Mutations in a minibinder designed against a DUF4168 domain-containing protein from Flavobacteriales

Target sequence: MKNIVFILVALITLNAFAQTDDAYTKNVKKALELYKGSPSLDLIAKDAFAKVPQNKMSNPELQKALTNAKNNAYADAISRFKEHFTADEMAEIVKDLSVKKESYSGTTNNFTRQWGISQRKYITEINELYKKFQQ

Starting binder sequence: DEEEAKALVKEFDKLMDSGKLSDEDKDDGRAWFELAEAYYNEVGSMSMYIFILKMAVNFLKFMAQ

The two are predicted to dock like this:
């Protein structure tokens, strides 16, 4: 069922979150994996650069900038979540998202809203990178 | 393609008018939609425009459940 791509993405994400090494961050990662309202940050970047030739995509400055954009988005999201959700609330968001439902809690809805703010900042940064490097 | 983008805009408008969204959810939906428009106007990528429109529609569907 699992494939190497999922394992590698999870390992990279876990290493970034493991630098903080707390239960809150682990639950944030779980909630983001369970949330199906939007694609992952990696998929967003892939789609934004879909028409850019592979030789330009291999540019190490671009790859570093894409990694930084992703790290900035997660840092922004963690900061937003800590302002809005206690550890217990984050655990409840994970539980709520673990089951397919017709209606989710107001806390879970606020989680998707806060994540959306960080995602929109990320997409804005990706757009700037596209303009800079697509030439 | 352009037809897909038009369909997504129609679906977005339908969800915004559904009566199932709070004002705050509508504000977030508009933020997604405006980002799609800004991205398209600046970059001209139809594929990314459609992608962001899909994010807007998927968000509204999630909130309207």
């Amino acid at each position: 069922m699992k494939n190497i791509v999922f394992i590698l993405v999870a390992l990279i994400t876990l290493n970034a979150f493991a630098q903080t090494d707390d239960a809150y961050t682990k639950n944030v990662k779980k909630a983001l994996e369970l949330y199906k309202g939007s694609p992952s940050l990696d998929l967003i970047a892939k789609d934004a650069f879909a028409k850019v030739p592979q030789n330009k995509m291999s540019n190490p400055e671009l790859q570093k900038a894409l990694t930084n954009a992703k790290n900035n988005a997660y840092a922004d999201a963690i900061s937003r979540f800590k302002e809005h959700f206690t550890a217990d609330e984050m655990a409840e968001i994970v539980k709520d998202l673990s089951v397919k439902k017709e209606s989710y809690s107001g806390t879970t809805n606020n989680f998707t809203r806060q994540w959306g703010i960080s995602q929109r900042k990320y997409i804005t940064e990706i757009n700037e990178l596209y303009k800079k490097f697509q030439q | 393609d352009e037809e897909e983008a038009k369909a997504l805009v129609k679906e977005f408008d339908k969800l915004m008018d559904s009566g199932k969204l709070s004002d705050e959810d509508k504000d977030d939906g508009r933020a997604w939609f405006e980002l799609a428009e800004a991205y398209y106007n600046e970059v001209g990528s139809m594929s990314m425009y459609i992608f962001i429109l899909k994010m807007a529609v998927n968000f509204l569907k999630f909130m309207a459940q």

All structures and binding outcomes described here come from computation rather than measurement.

Design 1 changes Ile52 to Thr in the binder's third helix, which is expected to hurt binding. Ile52 only grazes the target's Ile123, and threonine keeps no stable contact. The smaller, more polar residue may suit this hydrophobic spot less well. The starting binder remains the parent sequence, the best so far and the basis for the next mutation.

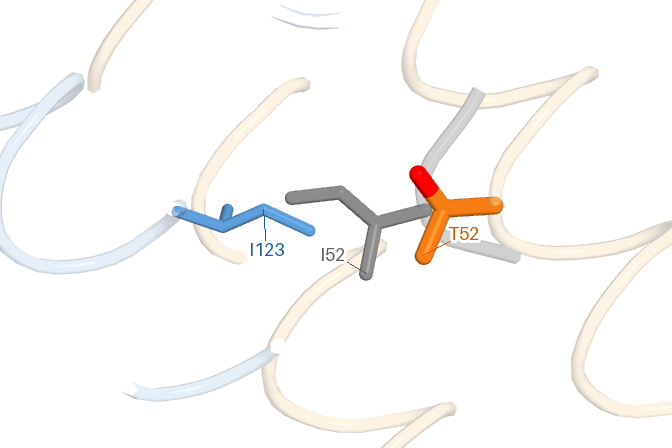
Ile52 to Thr near target Ile123, with the old side chain in gray, the new one in orange and target residues in blue. Each close-up shows one of several predicted models, with close polar atoms joined by dashes; a bond that most other predictions lack is treated as absent in the text.

In design 2, Asp28 to Arg in the second helix is predicted to diminish binding sharply. The aspartate forms salt bridges with the target's Arg113 and Arg120. Placing a positive charge between them probably turns attraction into repulsion, although the variant cannot be reliably positioned on the target. Asp28 stays.

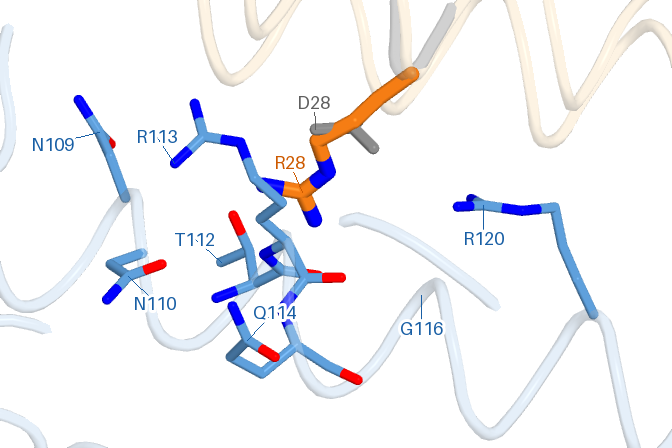
Asp28 to Arg, with the variant overlaid on the earlier pose, near target residues including Arg113, Gly116 and Arg120.

Design 3, Asn58 to Tyr in the third helix, leaves predicted binding about the same. Asn58 brushes the target's Gly37, while tyrosine finds no lasting partner. Elsewhere, binder Tyr39 gains hydrogen bonds around target Asp47, and binder Glu24 and Trp32 lose contacts. These shifts may offset one another, and the parent sequence is unchanged.

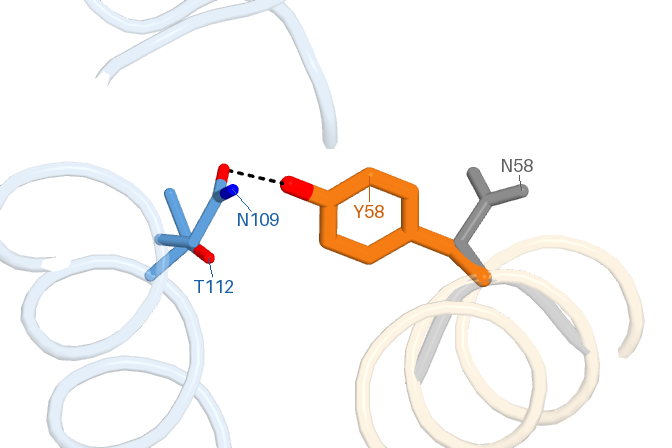
Asn58 to Tyr, with the old binder overlaid on the new pose, near target Asn109 and Thr112.

Design 4 mutates Ser45 to Asn in the loop between the second and third helices, and is expected to help binding. Serine has no steady hold on the target, whereas the longer asparagine hydrogen-bonds to the backbone of target Ala48. Binder Ser47 also gains a hydrogen bond to target Asp47, and binder Phe51 and Phe62 now rest against target Leu43 and Thr108, respectively. The new bond plausibly anchors the loop. This design becomes the parent sequence.

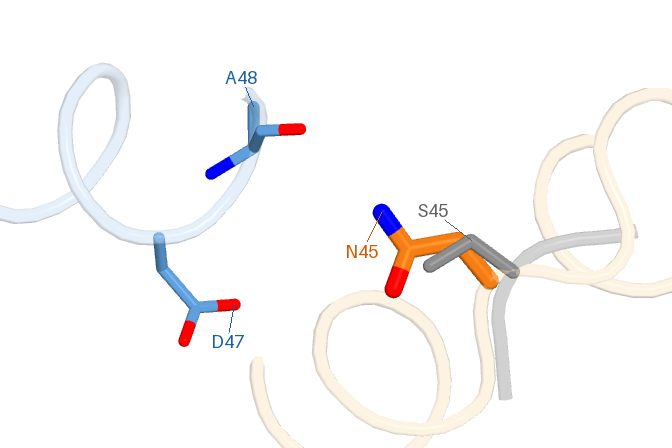
Ser45 to Asn beside target Asp47 and Ala48.

Met63 to Lys, near the end of the third helix in design 5, is predicted to diminish binding. Methionine lies against the target's Asn109, and lysine instead hydrogen-bonds to Asn109 and Thr112. However, the binder's Asp25 and Asp28 lose salt bridges to target Arg113 and Arg120, respectively. An added positive charge near this basic patch may cost more than the hydrogen bonds return. Met63 is kept.

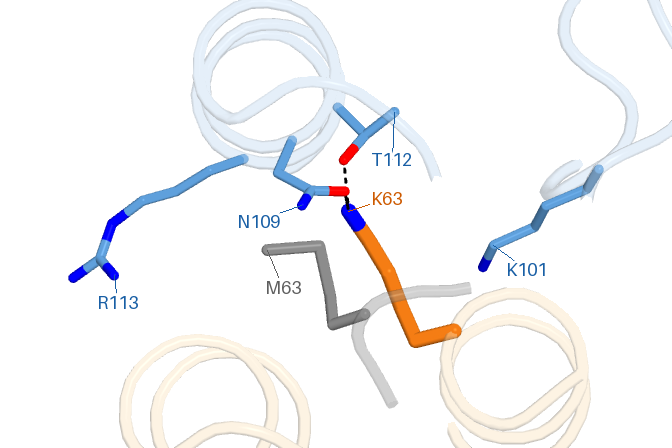
Met63 to Lys among target Lys101, Asn109, Thr112 and Arg113.

Design 6 takes Leu35 to Gly in the second helix and is expected to hurt binding severely. Leucine fits against the target's Arg120 and Ile123, contacts that glycine cannot keep without a side chain. The resulting gap, perhaps with a less stable helix, likely explains the loss. The mutation is dropped.

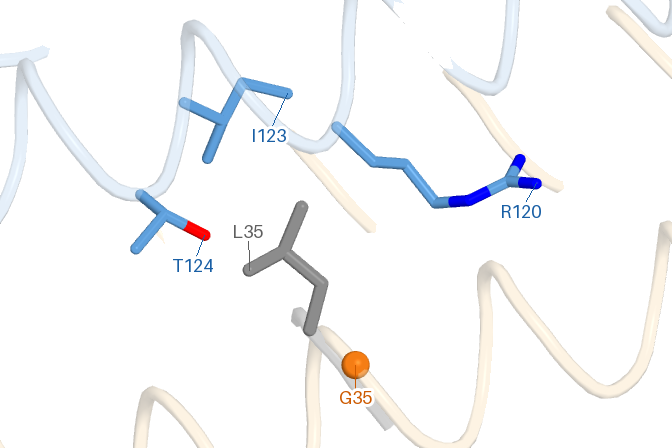
Leu35 to Gly opposite target Arg120, Ile123 and Thr124.

With Ala31 to Glu, one helical turn away, design 7 shows little change in predicted binding. Both residues lean on the target's Arg120, and the glutamate forms no salt bridge despite its complementary charge. The parent sequence keeps alanine.

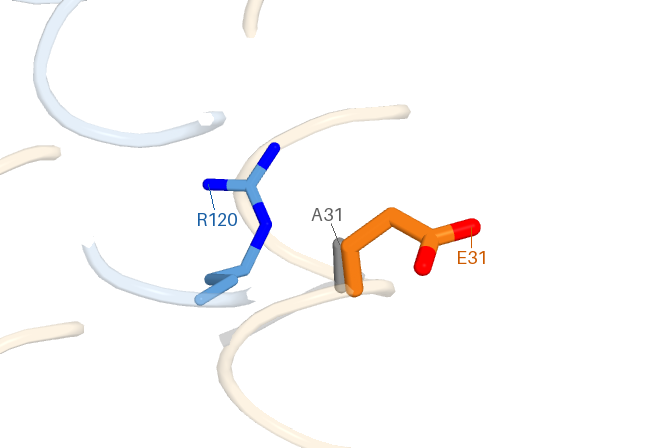
Ala31 to Glu beside target Arg120.

In design 8, Asp25 to Asn in the second helix is predicted to diminish binding greatly. The salt bridge to target Arg113 disappears, and asparagine makes no stable contact in its place. Binder Phe51 and Phe62 also lose their contacts with target Leu43 and Thr108. Because asparagine is nearly the same shape as aspartate, the negative charge seems to be what matters. Asp25 is retained.

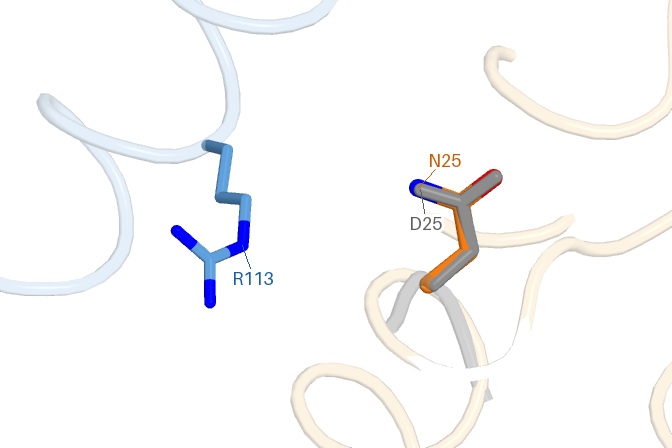
Asp25 to Asn near target Arg113.

Design 9 changes Ala31 to Leu, which is expected neither to help nor to hurt binding appreciably. Leucine rests on target Arg120 just as alanine does, and the binder's distant Gln65 picks up a contact with target Glu102. Together with the glutamate variant, this suggests a tolerant position where extra size adds little. Alanine again stays.

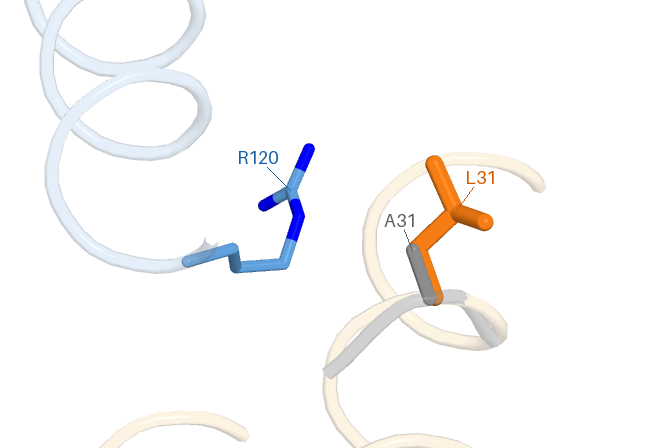
Ala31 to Leu beside target Arg120.

Design 10, Glu42 to Phe late in the second helix, is expected to hurt binding. Glutamate hydrogen-bonds to the target's Asn127 and forms a salt bridge with Lys131, although it also lies near the like-charged Glu128. Phenylalanine holds no contact, suggesting that the polar interactions outweigh any repulsion. The mutation is not kept.

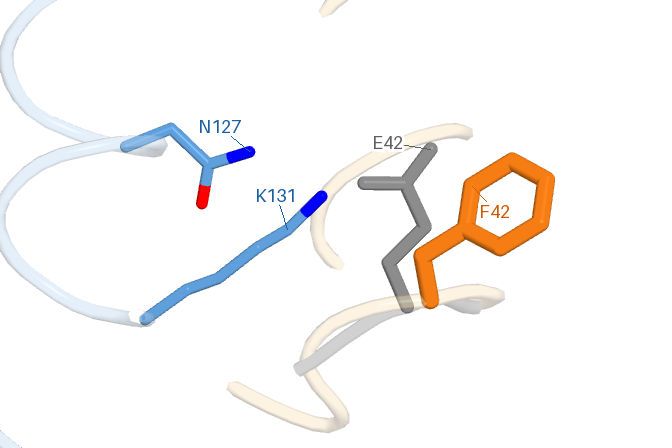
Glu42 to Phe near target Asn127 and Lys131.

Predicted binding holds roughly steady in design 11, which changes Glu24 to Asp in the second helix. Glutamate lies along target Arg113 and forms a salt bridge with it, while the shorter aspartate only skims it. This bridge appears dispensable, perhaps because the charge is preserved and binder Asp25 and Asp28 engage the same arginine. The parent sequence stands.

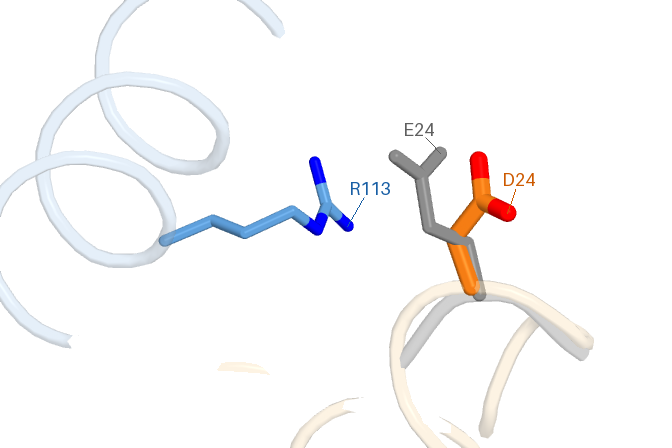
Glu24 to Asp near target Arg113.

Design 12 changes Trp32 to Tyr in the middle of the second helix and is predicted to boost binding. Tryptophan covers the target's Gly116, Gln119, Arg120 and Ile123. Tyrosine keeps the Arg120 contact and adds a hydrogen bond to Gln119, so a smaller ring with a hydroxyl may better suit this partly polar surface. Elsewhere, binder Gln65 meets target Glu102 and binder Phe62 leaves target Thr108. Tyr32 joins Asn45 in the parent sequence.

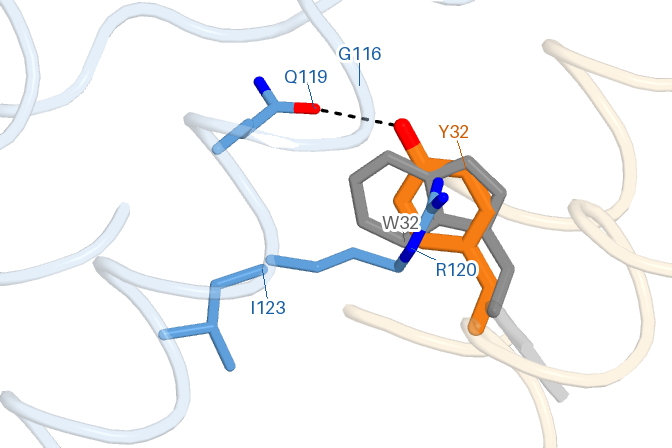
Trp32 to Tyr against target Gly116, Gln119, Arg120 and Ile123.

In design 13, Leu35 to Ile makes little difference to predicted binding. Leucine in this parent sequence contacts target Arg120, Ile123 and Thr124, and isoleucine gives up only Thr124. An aliphatic side chain of the same size seems to fill the space adequately. Leucine is retained.

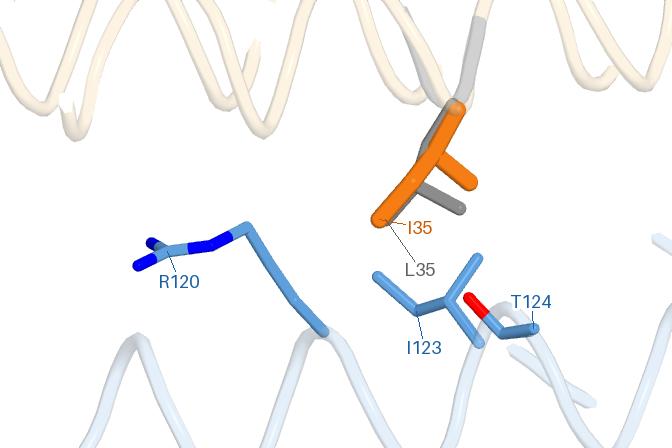
Leu35 to Ile opposite target Arg120, Ile123 and Thr124.

Design 14 mutates Glu42 to Thr and is expected to hurt binding substantially. Threonine touches the target's Lys131 but makes neither the salt bridge to it nor the hydrogen bond to Asn127, and binder Val43 also loses contact with Lys131. As with phenylalanine, removing the charge is a likely cause. Glu42 stays.

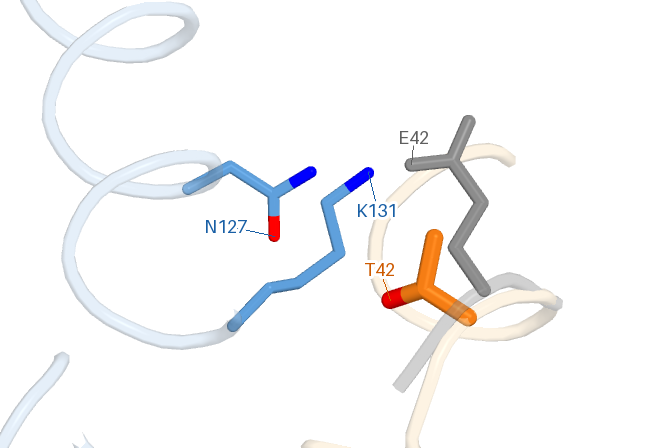
Glu42 to Thr near target Asn127 and Lys131.

Val43 to Tyr, at the end of the second helix in design 15, is predicted to diminish binding markedly. Valine nestles against the target's Tyr130 and Lys131. Tyrosine keeps Lys131 and hydrogen-bonds to Asn127, but leaves Tyr130, while binder Glu42 loses its own bond to Asn127. The large ring may simply fit poorly where valine sits snugly. It is not carried forward.

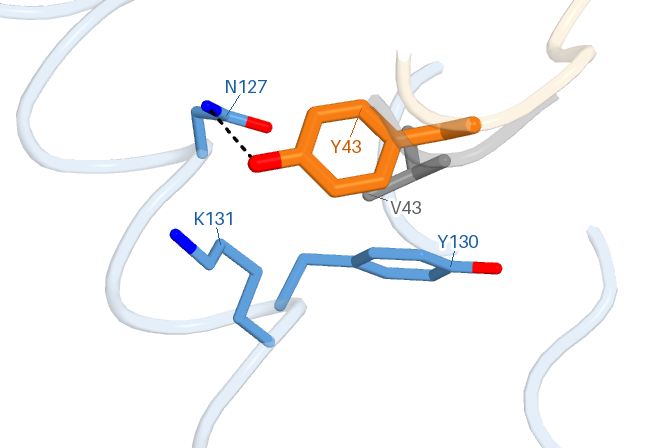
Val43 to Tyr among target Asn127, Tyr130 and Lys131.

Design 16, Leu35 to Phe, is expected to hurt binding badly. Leucine sits against target Arg120, Ile123 and Thr124, but no dependable bound arrangement emerges with phenylalanine, so its contacts are unknown. Given the glycine and isoleucine variants, the site probably needs filling yet lacks room for an aromatic ring. Leu35 remains.

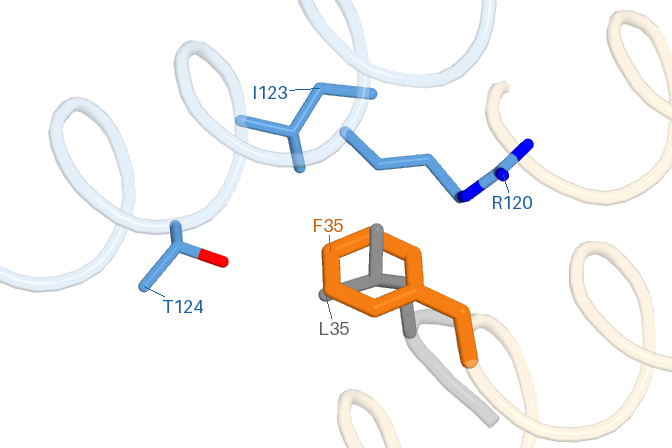
Leu35 to Phe near target Arg120, Ile123 and Thr124.

Design 17 changes Tyr39 to Trp in the second helix and is predicted to boost binding. Tyrosine contacts the target's Ile123 and Asn127 through both packing and hydrogen bonding. Tryptophan gives up the hydrogen bonding but extends the packing to target Ala48, Ile126 and Tyr130, plausibly filling a largely hydrophobic hollow. Binder Phe59 gains contact with target Arg113, and binder Phe62 with target Thr108 and Asn109. The gain comes despite the loss of hydrogen bonds from binder Tyr32 to target Gln119 and from binder Glu42 to target Asn127. The mutation is kept.

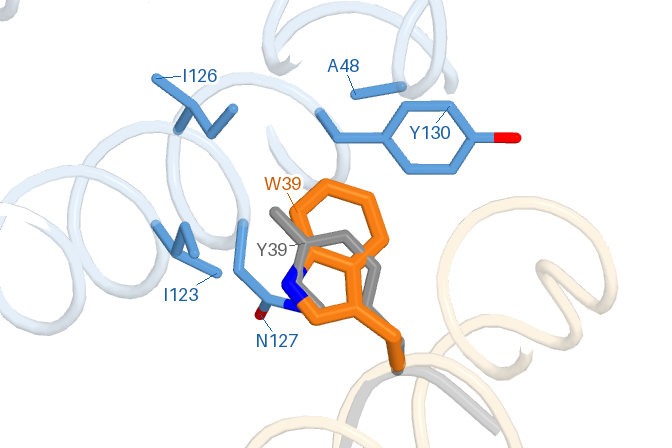
Tyr39 to Trp among target Ala48, Ile123, Ile126, Asn127 and Tyr130.

Design 17 is the best overall, combining Ser45 to Asn, Trp32 to Tyr and Tyr39 to Trp. Its interface is modelled with confidence, and it is predicted to bind far better than the starting binder.

Final binder sequence: DEEEAKALVKEFDKLMDSGKLSDEDKDDGRAYFELAEAWYNEVGNMSMYIFILKMAVNFLKFMAQ

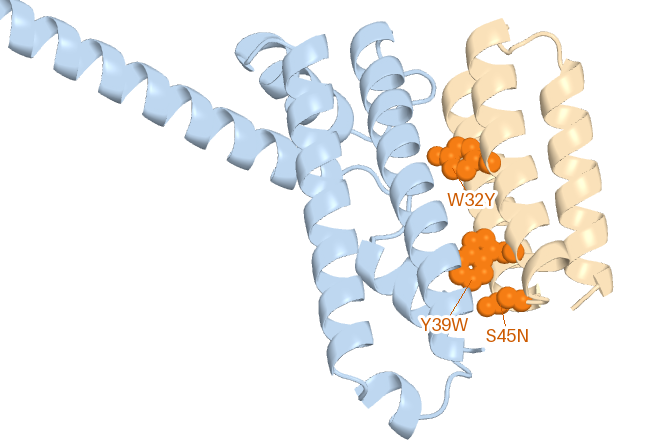
The final complex, with the target in pale blue, the binder in pale orange and the side chains that differ from the start as orange spheres.

Against this target, the predictions favor acidic binder residues facing its basic side chains: Asp25 and Asp28 toward target Arg113 and Arg120, and Glu42 toward target Lys131. Between these, they favor side chains matched to the surface around target Ile123, with tyrosine at binder position 32, leucine or isoleucine at 35 and tryptophan at 39. They also favor a compact valine at 43, asparagine at 45 to reach the backbone of target Ala48, and nonpolar Ile52 and Met63. Binder Met48, Phe51, Met55 and Phe62 supply further hydrophobic packing in the model, though none is tested by mutation.

Binder positions 24, 31 and 58 tolerate the substitutions tried, without predicted gain. The changes to avoid are removing or reversing the charge at 25, 28 or 42, placing glycine or phenylalanine at 35, and making 52 polar. Tyrosine at 43 and lysine at 63 are also disfavored, showing that a new hydrogen bond need not improve predicted binding when existing contacts are lost with it.